Editing a minibinder against a DUF4432 family protein

The target is a DUF4432 family protein from a Rhodocyclaceae bacterium, possibly a single domain of it.

Target sequence: MSLHIDLATAAGEEFAGRLAAAPELRQDALLLTLRDGTSIEIRYAAADAYSLSWQRQGVWGRVDTAPCHPGLATWPNHFHAGDGTVHSDPLTRCGADPRQNLRALLQALAANSAMLGH

Starting binder sequence: NSRLRVIMENPPEWIRREIARLVDRAPTVEDALLDVYLFMVRVARRNGLTLQVEAGQDDNPDIMRMPFDLDGVPQFVMLYREND

Folding the sequences together gives this model.
Amino acid sequence: MSLHIDLATAAGEEFAGRLAAAPELRQDALLLTLRDGTSIEIRYAAADAYSLSWQRQGVWGRVDTAPCHPGLATWPNHFHAGDGTVHSDPLTRCGADPRQNLRALLQALAANSAMLGH
Amino acid sequence: NSRLRVIMENPPEWIRREIARLVDRAPTVEDALLDVYLFMVRVARRNGLTLQVEAGQDDNPDIMRMPFDLDGVPQFVMLYREND
Repeated sequence: MSLHIDLATAAGEEFAGRLAAAPELRQDALLLTLRDGTSIEIRYAAADAYSLSWQRQGVWGRVDTAPCHPGLATWPNHFHAGDGTVHSDPLTRCGADPRQNLRALLQALAANSAMLGH
Repeated sequence: NSRLRVIMENPPEWIRREIARLVDRAPTVEDALLDVYLFMVRVARRNGLTLQVEAGQDDNPDIMRMPFDLDGVPQFVMLYREND
């Protein structure tokens, strides 16, 4: 899908030094593997319909836009912490340029590689 | 405890089958909601439609109703969580 191709290109250009391998395109996802062992799955159907998930050594997190948490300040987008709790999204903006949202994730992971916090 | 309920009207067999597969394979209700939502967005975009999502109101359960018109037949998929 063209959104994932654009994101793969941007990741390869902007974050080459952090990638352990070339970005991997799947049918409906983009996979990134970072040199620190972090796996990232990116699923964009549209600028306002997406999921970014990551995992390293069993610690897991996800932000997504599925509109099923209407009480959160950032609705529809929300953050699933590794303990299974759901929070307002501290990273992405629904409808923003997908490259901006990916950049925000990669920068936050660099600053806190164990877990995206609160 | 949340659980996902899926209601579909007049979906083509391939849409019904794929939604059922996504719900069955998902480890959690949250994963099923995401997978079905993203699938339906892709279906809508492939048909040149914008997926419209109806959110719950103050006195209603959280719902995600996704109407669309495929081959001149009005259709929808509705997902909502049931609370205990």

Every structure here, and every gain, loss or tie, is a computed estimate and not a measurement.

Round 1 changes the binder's Leu34 to Trp and Arg81 to Leu. Leu34, on helix 2, lies against the target's Ser51, Arg62 and Asp64, while Arg81 sits in a loop without lasting target contact. Given these edits, the binder is predicted to bind far worse. No reliable bound arrangement emerges. Tryptophan may be too bulky for the leucine's site, though the loop edit could contribute. The starting design remains the baseline.

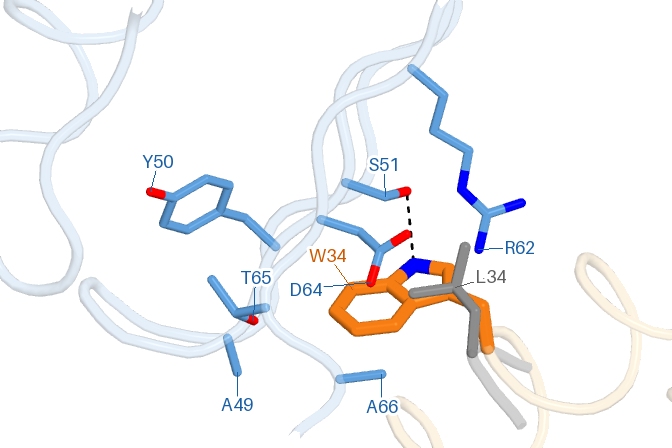
Leu34 to Trp near target Ser51, Arg62 and Asp64, with the old side chain gray, the new one orange and target residues blue. Each close-up shows one of several predicted models, with close polar atoms joined by dashes; a bond that most other predictions lack is treated as absent in the text.

Round 2 edits Val41 to Trp and Met64 to Glu. Val41, on helix 2, touches target Ala45 and Ala49, and Met64, on strand 3, touches target Pro67. The variant is expected to bind worse and is dropped. Trp41 reaches additionally to target Ala46 and Asp48, but Glu64 lets go of the proline and the binder's Arg42 leaves target Ala45. Crowding by the ring or loss of a nonpolar partner for the proline could be responsible.

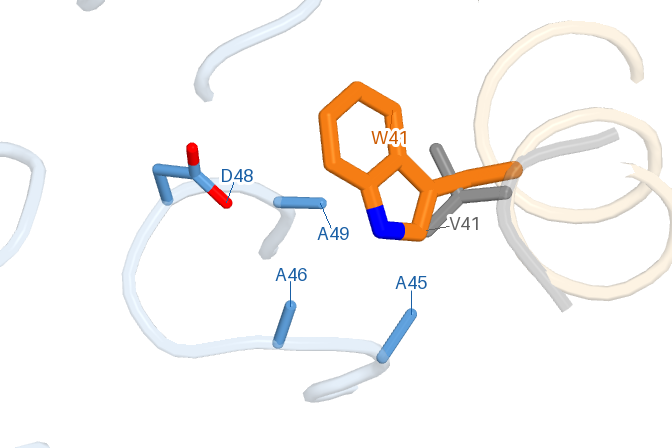
Val41 to Trp beside target Ala45, Ala46, Asp48 and Ala49.

Round 3 tries Glu30 to Tyr and Leu34 to Pro, both on helix 2. Glu30 hydrogen bonds to target His69 and leans on His80, and Leu34 covers target Ser51, Arg62 and Asp64. Modelled recognition of the target is much poorer, so the baseline stays. Tyr30 meets target His80 and Val86 but lacks the His69 bond, and Pro34 misses Ser51. Proline cannot donate a backbone hydrogen bond and may distort the helix, which would fit the loss of the salt bridge from binder Arg42 to target Asp28.

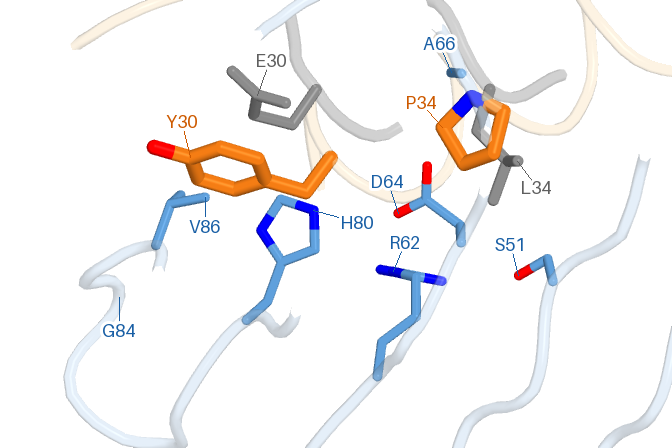
Leu34 to Pro and Glu30 to Tyr, with target Ser51, Arg62, Asp64, His80 and Val86.

Round 4 takes Tyr37 to His and Arg42 to Met, again on helix 2. Tyr37 rests on target Ala49, Ala66 and Pro67, while Arg42 touches target Ala45 and forms a salt bridge and a hydrogen bond with Asp28. Honestly, this mutant looks like a wash in the prediction, and it is not adopted. His37 keeps Ala49 and Pro67, whereas Met42 makes no lasting contact. A smaller ring seems able to do much of tyrosine's job, and the Arg42 salt bridge appears dispensable here.

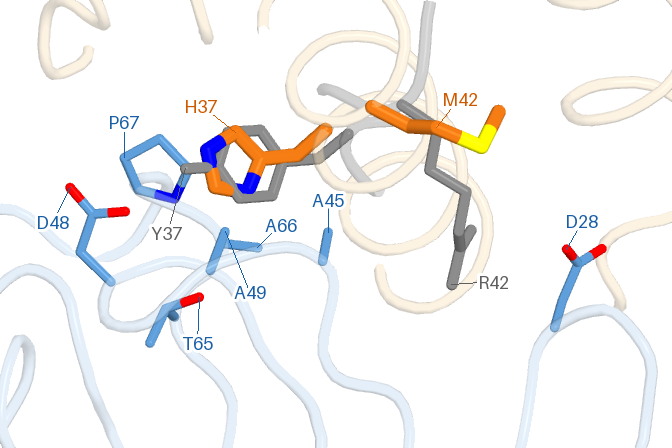
Tyr37 to His and Arg42 to Met, with target Asp28, Ala45, Ala49, Ala66 and Pro67.

Round 5 edits Tyr37 to Ala and Arg42 to Phe, replacing the ring on target Ala49, Ala66 and Pro67 and the charge beside target Asp28. Compared with the baseline, the pair is predicted to reduce affinity sharply, and it is discarded. Ala37 no longer reaches the target, and Phe42 only grazes target Ala45. Since round 4 tolerates losing the arginine, the missing ring is a plausible cause, although phenylalanine may carry its own cost.

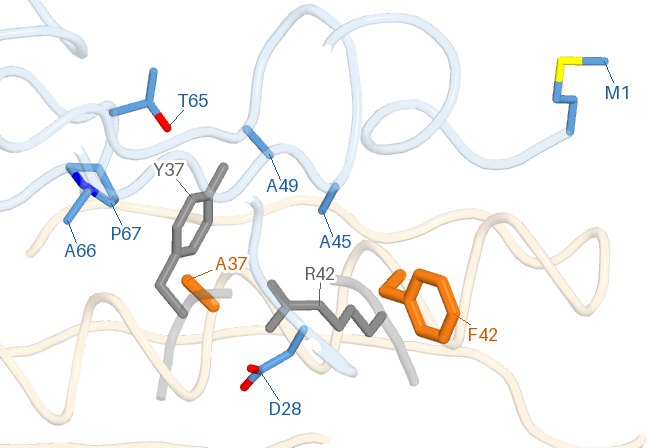
Arg42 to Phe and Tyr37 to Ala, with target Asp28, Ala45, Ala49, Ala66 and Pro67.

Round 6 changes Leu38 to Thr and the binder's Asp62 to Ala. Leu38, midway along the contact face of helix 2, sits against target Arg43, Ala49 and Tyr50, while Asp62, in a loop, brushes target Cys68. With these edits the binder will likely bind far worse, so neither is kept. Both new residues are out of contact, and binder Val41 loses target Ala45. Threonine is short, polar and less suited to helices, so it probably leaves the leucine's space unfilled.

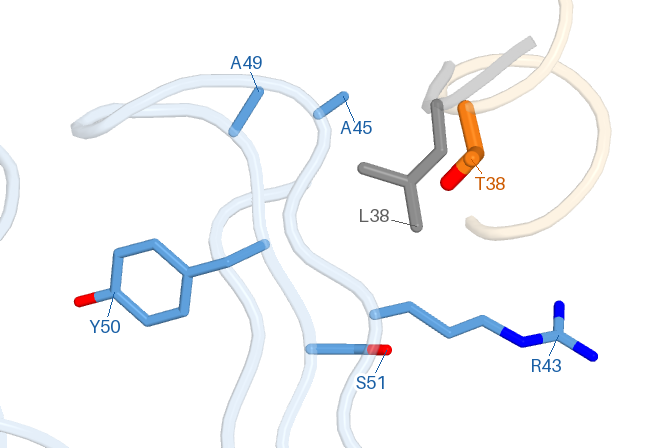
Leu38 to Thr near target Arg43, Ala49 and Tyr50.

Round 7 edits the binder's Pro67 to Val on strand 3 and Val73 to Arg on strand 4. Neither original residue holds a contact with the target. The variant is computed to bind better and becomes the baseline, carrying both edits forward. The new residues also stay clear of the target, but binder Arg46 gains a salt bridge to target Asp28 as Arg42 loses its hydrogen bond to that residue's backbone. Valine suits a strand better than proline and may steady the fold, though the two edits cannot be separated.

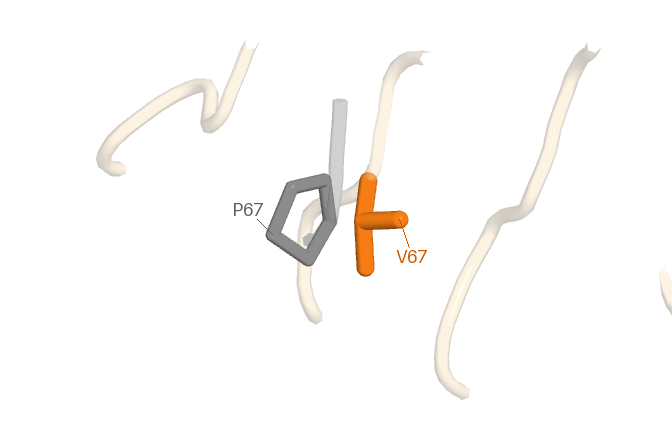
Binder Pro67 to Val, with no target residue close enough to be drawn.

Round 8 tries Asp69 to Thr on the binder's strand 3 and Phe76 to Arg on strand 4, neither of which engages the target. Predicted recognition is intact, at about the same level, and the baseline is unchanged. The replacements make no lasting contact either, though binder Glu30 gains a backbone hydrogen bond with target Arg62. These positions seem tolerant, and that added bond brings no evident benefit.

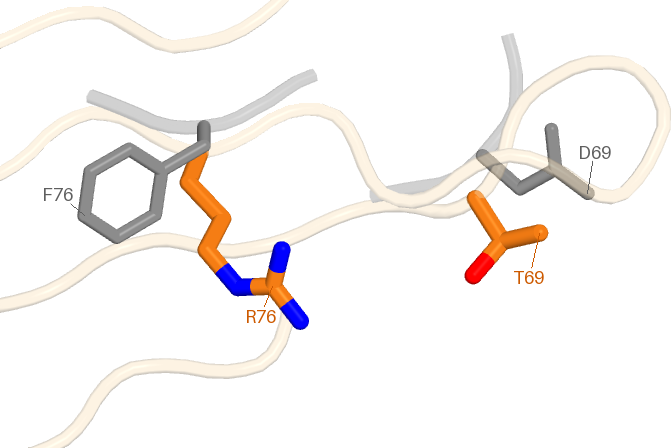
Asp69 to Thr and Phe76 to Arg, with no target residue near enough to show.

Round 9 edits Leu34 to Phe and Tyr37 to Ser. The leucine contacts target Ser51, Arg62 and Asp64, and the tyrosine target Ala49, Ala66 and Pro67. The mutant looks like a step backward in the model and is set aside. The binder shifts on the target, with Phe34 moving onto Arg43, Ala49 and Tyr50 and Ser37 giving up Ala49. Binder Leu38 loses target Arg43 and Ala49, which suggests that the new ring takes over its neighbor's space.

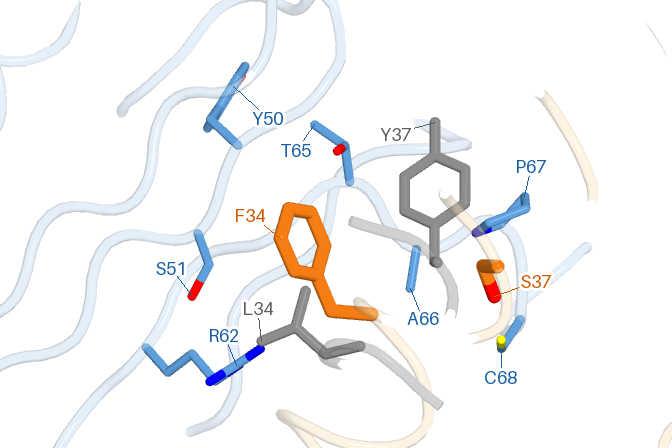
Leu34 to Phe and Tyr37 to Ser, with target Tyr50, Ser51, Arg62, Ala66 and Pro67.

Round 10 takes Glu30 to Arg and Tyr37 to Lys, replacing the partner of target His69 and His80 and the ring over target Ala49, Ala66 and Pro67. Relative to the baseline, these edits are predicted to reduce affinity greatly and are rejected. Arg30 still hydrogen bonds to His69, and Lys37 bonds to target Thr65 and the backbone of Asp48. However, Lys37 leaves Ala66 and Pro67, and binder Arg46 loses its salt bridge. New polar bonds apparently do not repay the lost nonpolar cover, and Arg30 may also be unwelcome near target Arg62.

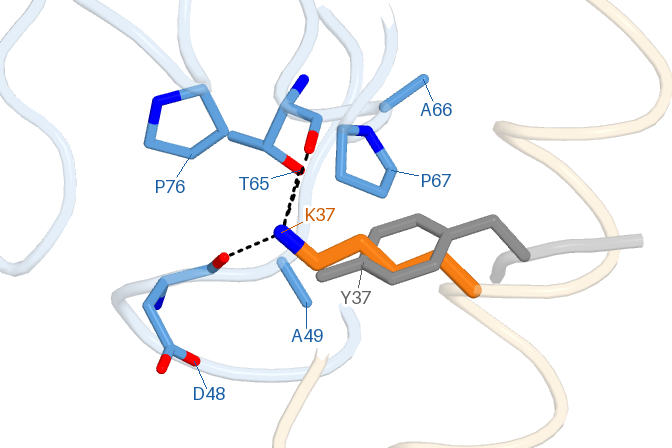
Tyr37 to Lys among target Asp48, Ala49, Thr65, Ala66 and Pro67.

Round 11 changes Glu30 to Gln and Leu38 to Trp. Glu30 meets target His69 and His80, and Leu38 meets target Arg43, Ala49 and Tyr50. A binder given both will likely bind far worse, and the baseline stands. The complex has no dependable predicted arrangement, so no contacts can be read. Glutamine keeps the shape of glutamate, making tryptophan's bulk the more obvious suspect, but the lost charge could matter too.

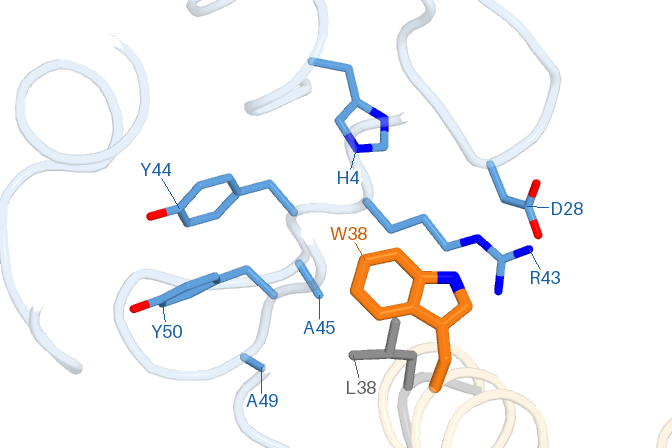
Leu38 to Trp near target Arg43, Tyr44, Ala45, Ala49 and Tyr50.

Round 12 edits Val41 to Ile and Val53 to Glu. Val41 faces target Ala45 and Ala49, and Val53, on strand 2, faces target Pro67. This variant is predicted to bind worse and is not kept. Both replacements retain those partners, so the contacts do not explain the drop. Glutamate may pay a price for shedding water beside the nonpolar proline, or isoleucine may be a little too large.

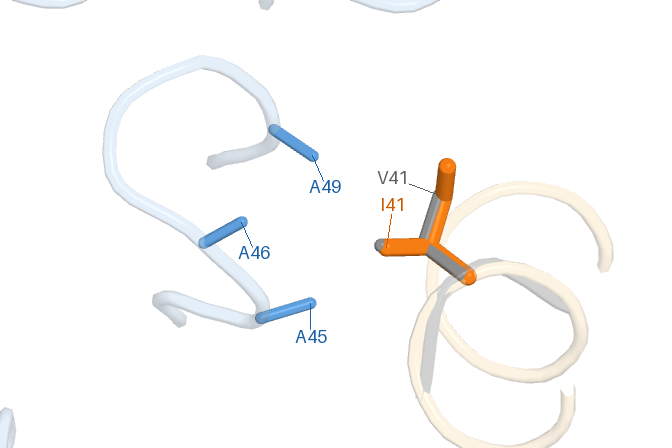
Val41 to Ile beside target Ala45, Ala46 and Ala49.

Round 13 tries Asp31 to Phe and Leu38 to Phe on helix 2. Asp31 forms a salt bridge with target Arg62, and Leu38 nestles against target Arg43, Ala49 and Tyr50. Computed recognition is poorer, and the baseline holds. Phe31 makes no lasting contact, while Phe38 spreads onto target Ala45 and Ser51. Binder Leu34 loses Ser51 and Arg42 loses target Asp28, so the larger ring may displace its neighbors, adding to any cost of the missing Asp31 charge.

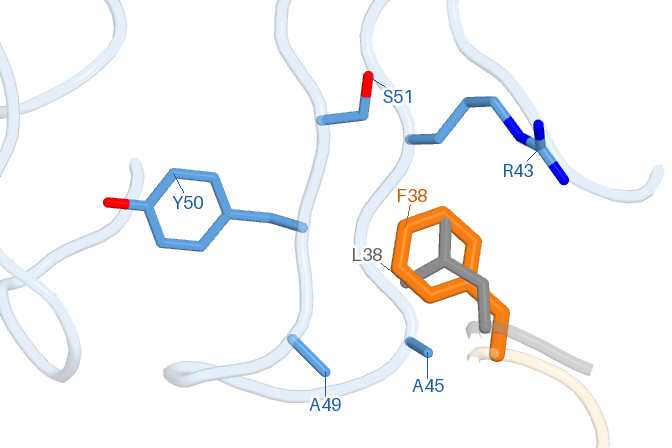
Leu38 to Phe among target Arg43, Ala45, Ala49, Tyr50 and Ser51.

Round 14 edits Gly56 to Ser on strand 2 and Pro61 to His in a loop. They lightly brush target Pro70 and Cys68, respectively. Honestly, the modelled mutant looks no different in strength, and it is not adopted. Ser56 still skims Pro70, and His61 makes no lasting contact. Such faint contacts at the rim probably contribute little.

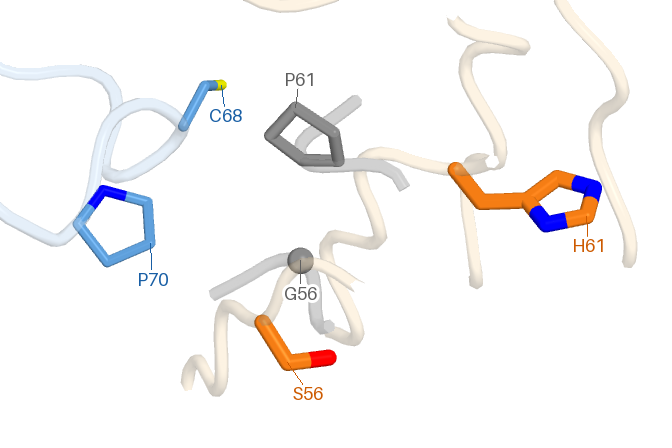
Gly56 to Ser and Pro61 to His near target Cys68 and Pro70.

Round 15 takes Leu38 to Trp and Ala55 to His. Leu38 adjoins target Arg43, Ala49 and Tyr50, and Ala55, on strand 2, adjoins target Pro67. Against the baseline, the pair is predicted to cut affinity steeply and is dropped. Trp38 adds target Tyr44 and Ala45, and His55 moves to target Pro70, but binder Leu34, Tyr37 and Val41 each lose a partner. As in round 13, a large ring at 38 seems to gain contacts at the expense of the surrounding helix.

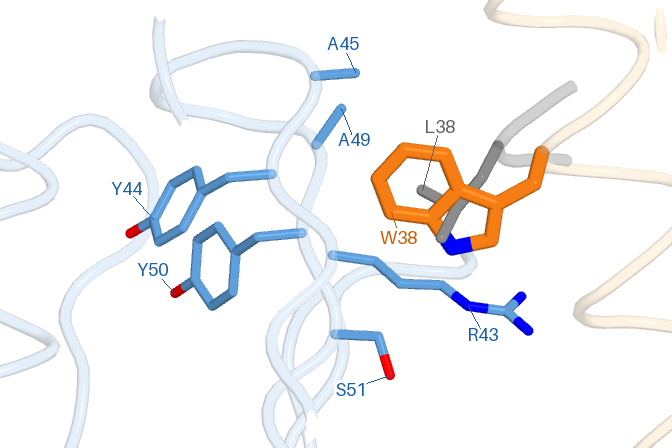
Leu38 to Trp with target Arg43, Tyr44, Ala45, Ala49, Tyr50 and Ser51.

Round 16 changes Leu34 to Phe and Arg42 to Lys. Leu34 lies on target Ser51, Arg62 and Asp64, and Arg42 pairs with target Asp28 and touches Ala45. With these edits, predicted binding is far weaker, so the baseline stays. Lys42 preserves both interactions, while Phe34 leaves Arg62 and extends to target Arg43, Tyr50 and Ala66. Binder Tyr37, Leu38 and Val41 all lose contacts, again suggesting that a ring at 34 unseats the helix.

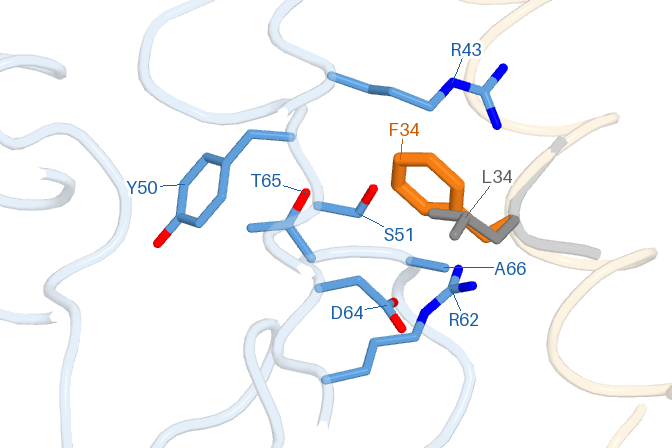
Leu34 to Phe among target Arg43, Tyr50, Ser51, Arg62, Asp64 and Ala66.

Round 17 edits Leu34 to Met and Tyr37 to Asp, the residues facing target Ser51, Arg62 and Asp64 and target Ala49, Ala66 and Pro67, respectively. The variant is expected to bind worse and is discarded. Met34 keeps the leucine's partners, but Asp37 loses Ala49, and binder Arg45 loses its hydrogen bond to the backbone of target Ala45. A short, charged side chain on a nonpolar patch is the likelier problem, although methionine is not tested alone.

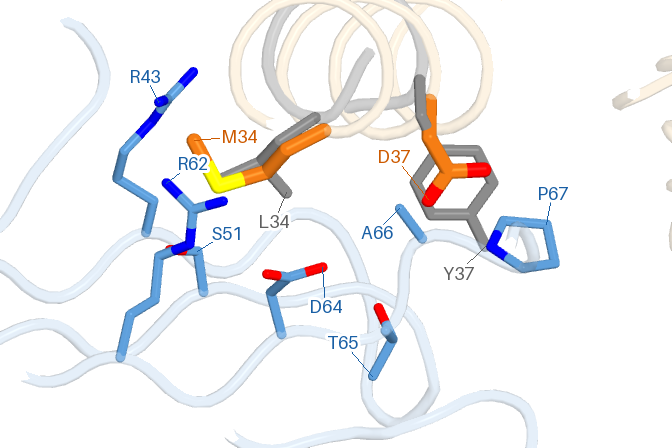
Leu34 to Met and Tyr37 to Asp, with target Ser51, Arg62, Asp64, Ala66 and Pro67.

Round 18 tries Glu18 to Arg on helix 1 and Gly56 to Glu on strand 2. Glu18 has no lasting target contact, and Gly56 only skims target Pro70. Predicted recognition is far better, and both edits enter the baseline. Neither new residue holds a target contact. Elsewhere, binder Glu30 gains a backbone hydrogen bond with target Arg62, Tyr37 adds target Thr65, and Met64 moves from target Pro67 to Pro70. The first two of these also appear in variants that do not improve, so the contacts hardly explain the gain. An indirect effect through the binder's fold or charge is possible.

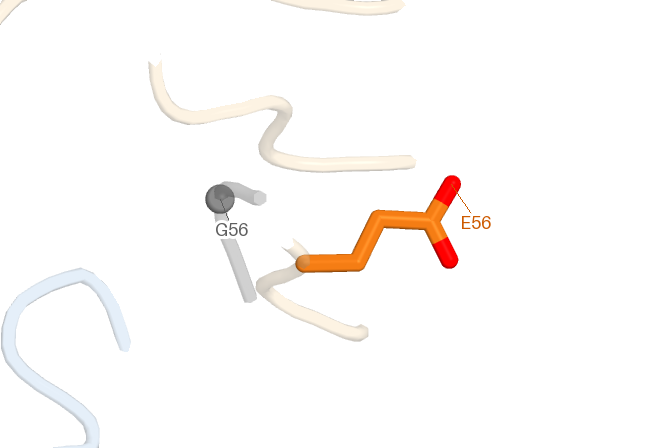
Gly56 to Glu, with no target residue within drawing range.

Round 19 edits Arg46 to Asn and Met66 to Glu. Arg46, on helix 2, forms a salt bridge with target Asp28, and Met66, on strand 3, rests on target Pro67 and Cys68. In the prediction this mutant looks like a big step backward, and it is rejected. Asn46 makes no lasting contact, Glu66 only grazes Pro67, and binder Glu30, Tyr37 and Arg45 each lose an interaction. Removing the charge pair and putting an acid against a nonpolar loop could both contribute.

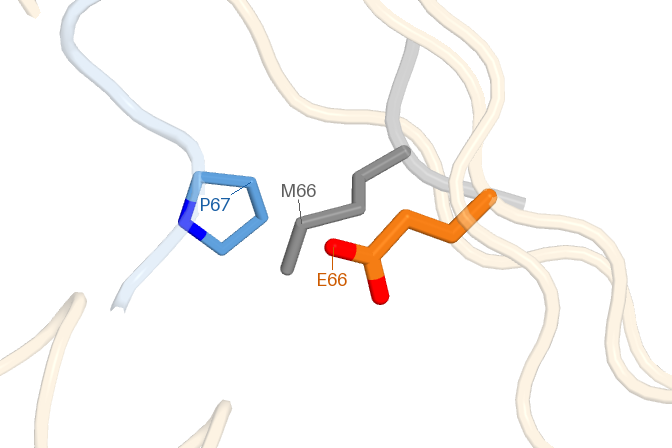
Met66 to Glu near target Pro67, with the old binder laid onto the new pose.

The best design overall comes from round 18 and carries Glu18 to Arg, Gly56 to Glu, Pro67 to Val and Val73 to Arg. It is predicted to bind far better than the start, with a confidently modelled interface.

Final binder sequence: NSRLRVIMENPPEWIRRRIARLVDRAPTVEDALLDVYLFMVRVARRNGLTLQVEAEQDDNPDIMRMVFDLDGRPQFVMLYREND

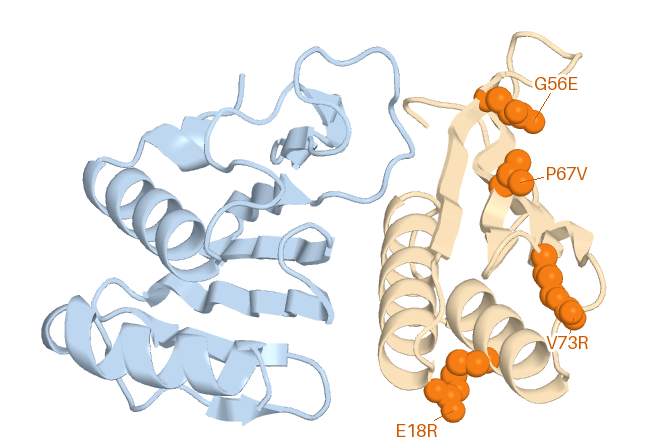
The whole final complex, with the target pale blue, the binder pale orange and the side chains that differ from the start as orange spheres.

The predictions favor a binder whose helix 2 presents a closely fitted nonpolar face, although the paired edits leave each position's share uncertain. That means leucine at 34 against target Ser51, Arg62 and Asp64, leucine at 38 against target Arg43, Ala49 and Tyr50, and a compact valine at 41 over target Ala45 and Ala49. Position 37 appears to need a ring over target Ala49 and Pro67, with tyrosine retained and histidine tolerated.

Around this core, the favored design pairs binder Glu30 with target His69, Asp31 with target Arg62, Asp35 with target Arg43, and Arg42 and Arg46 with target Asp28, though Arg42 seems replaceable. Binder Val53, Ala55, Met64 and Met66 give nonpolar cover to the target's loop from Pro67 to Pro70, while Tyr80 and Glu82 hydrogen bond to it.

The predictions disfavor aromatic rings at 34 and 38, proline at 34, threonine at 38, larger residues at 41, small or charged residues at 37, and acids facing target Pro67. The gains come from edits outside the direct contacts, so the favored approach is to preserve the fitted face and vary the scaffold behind it.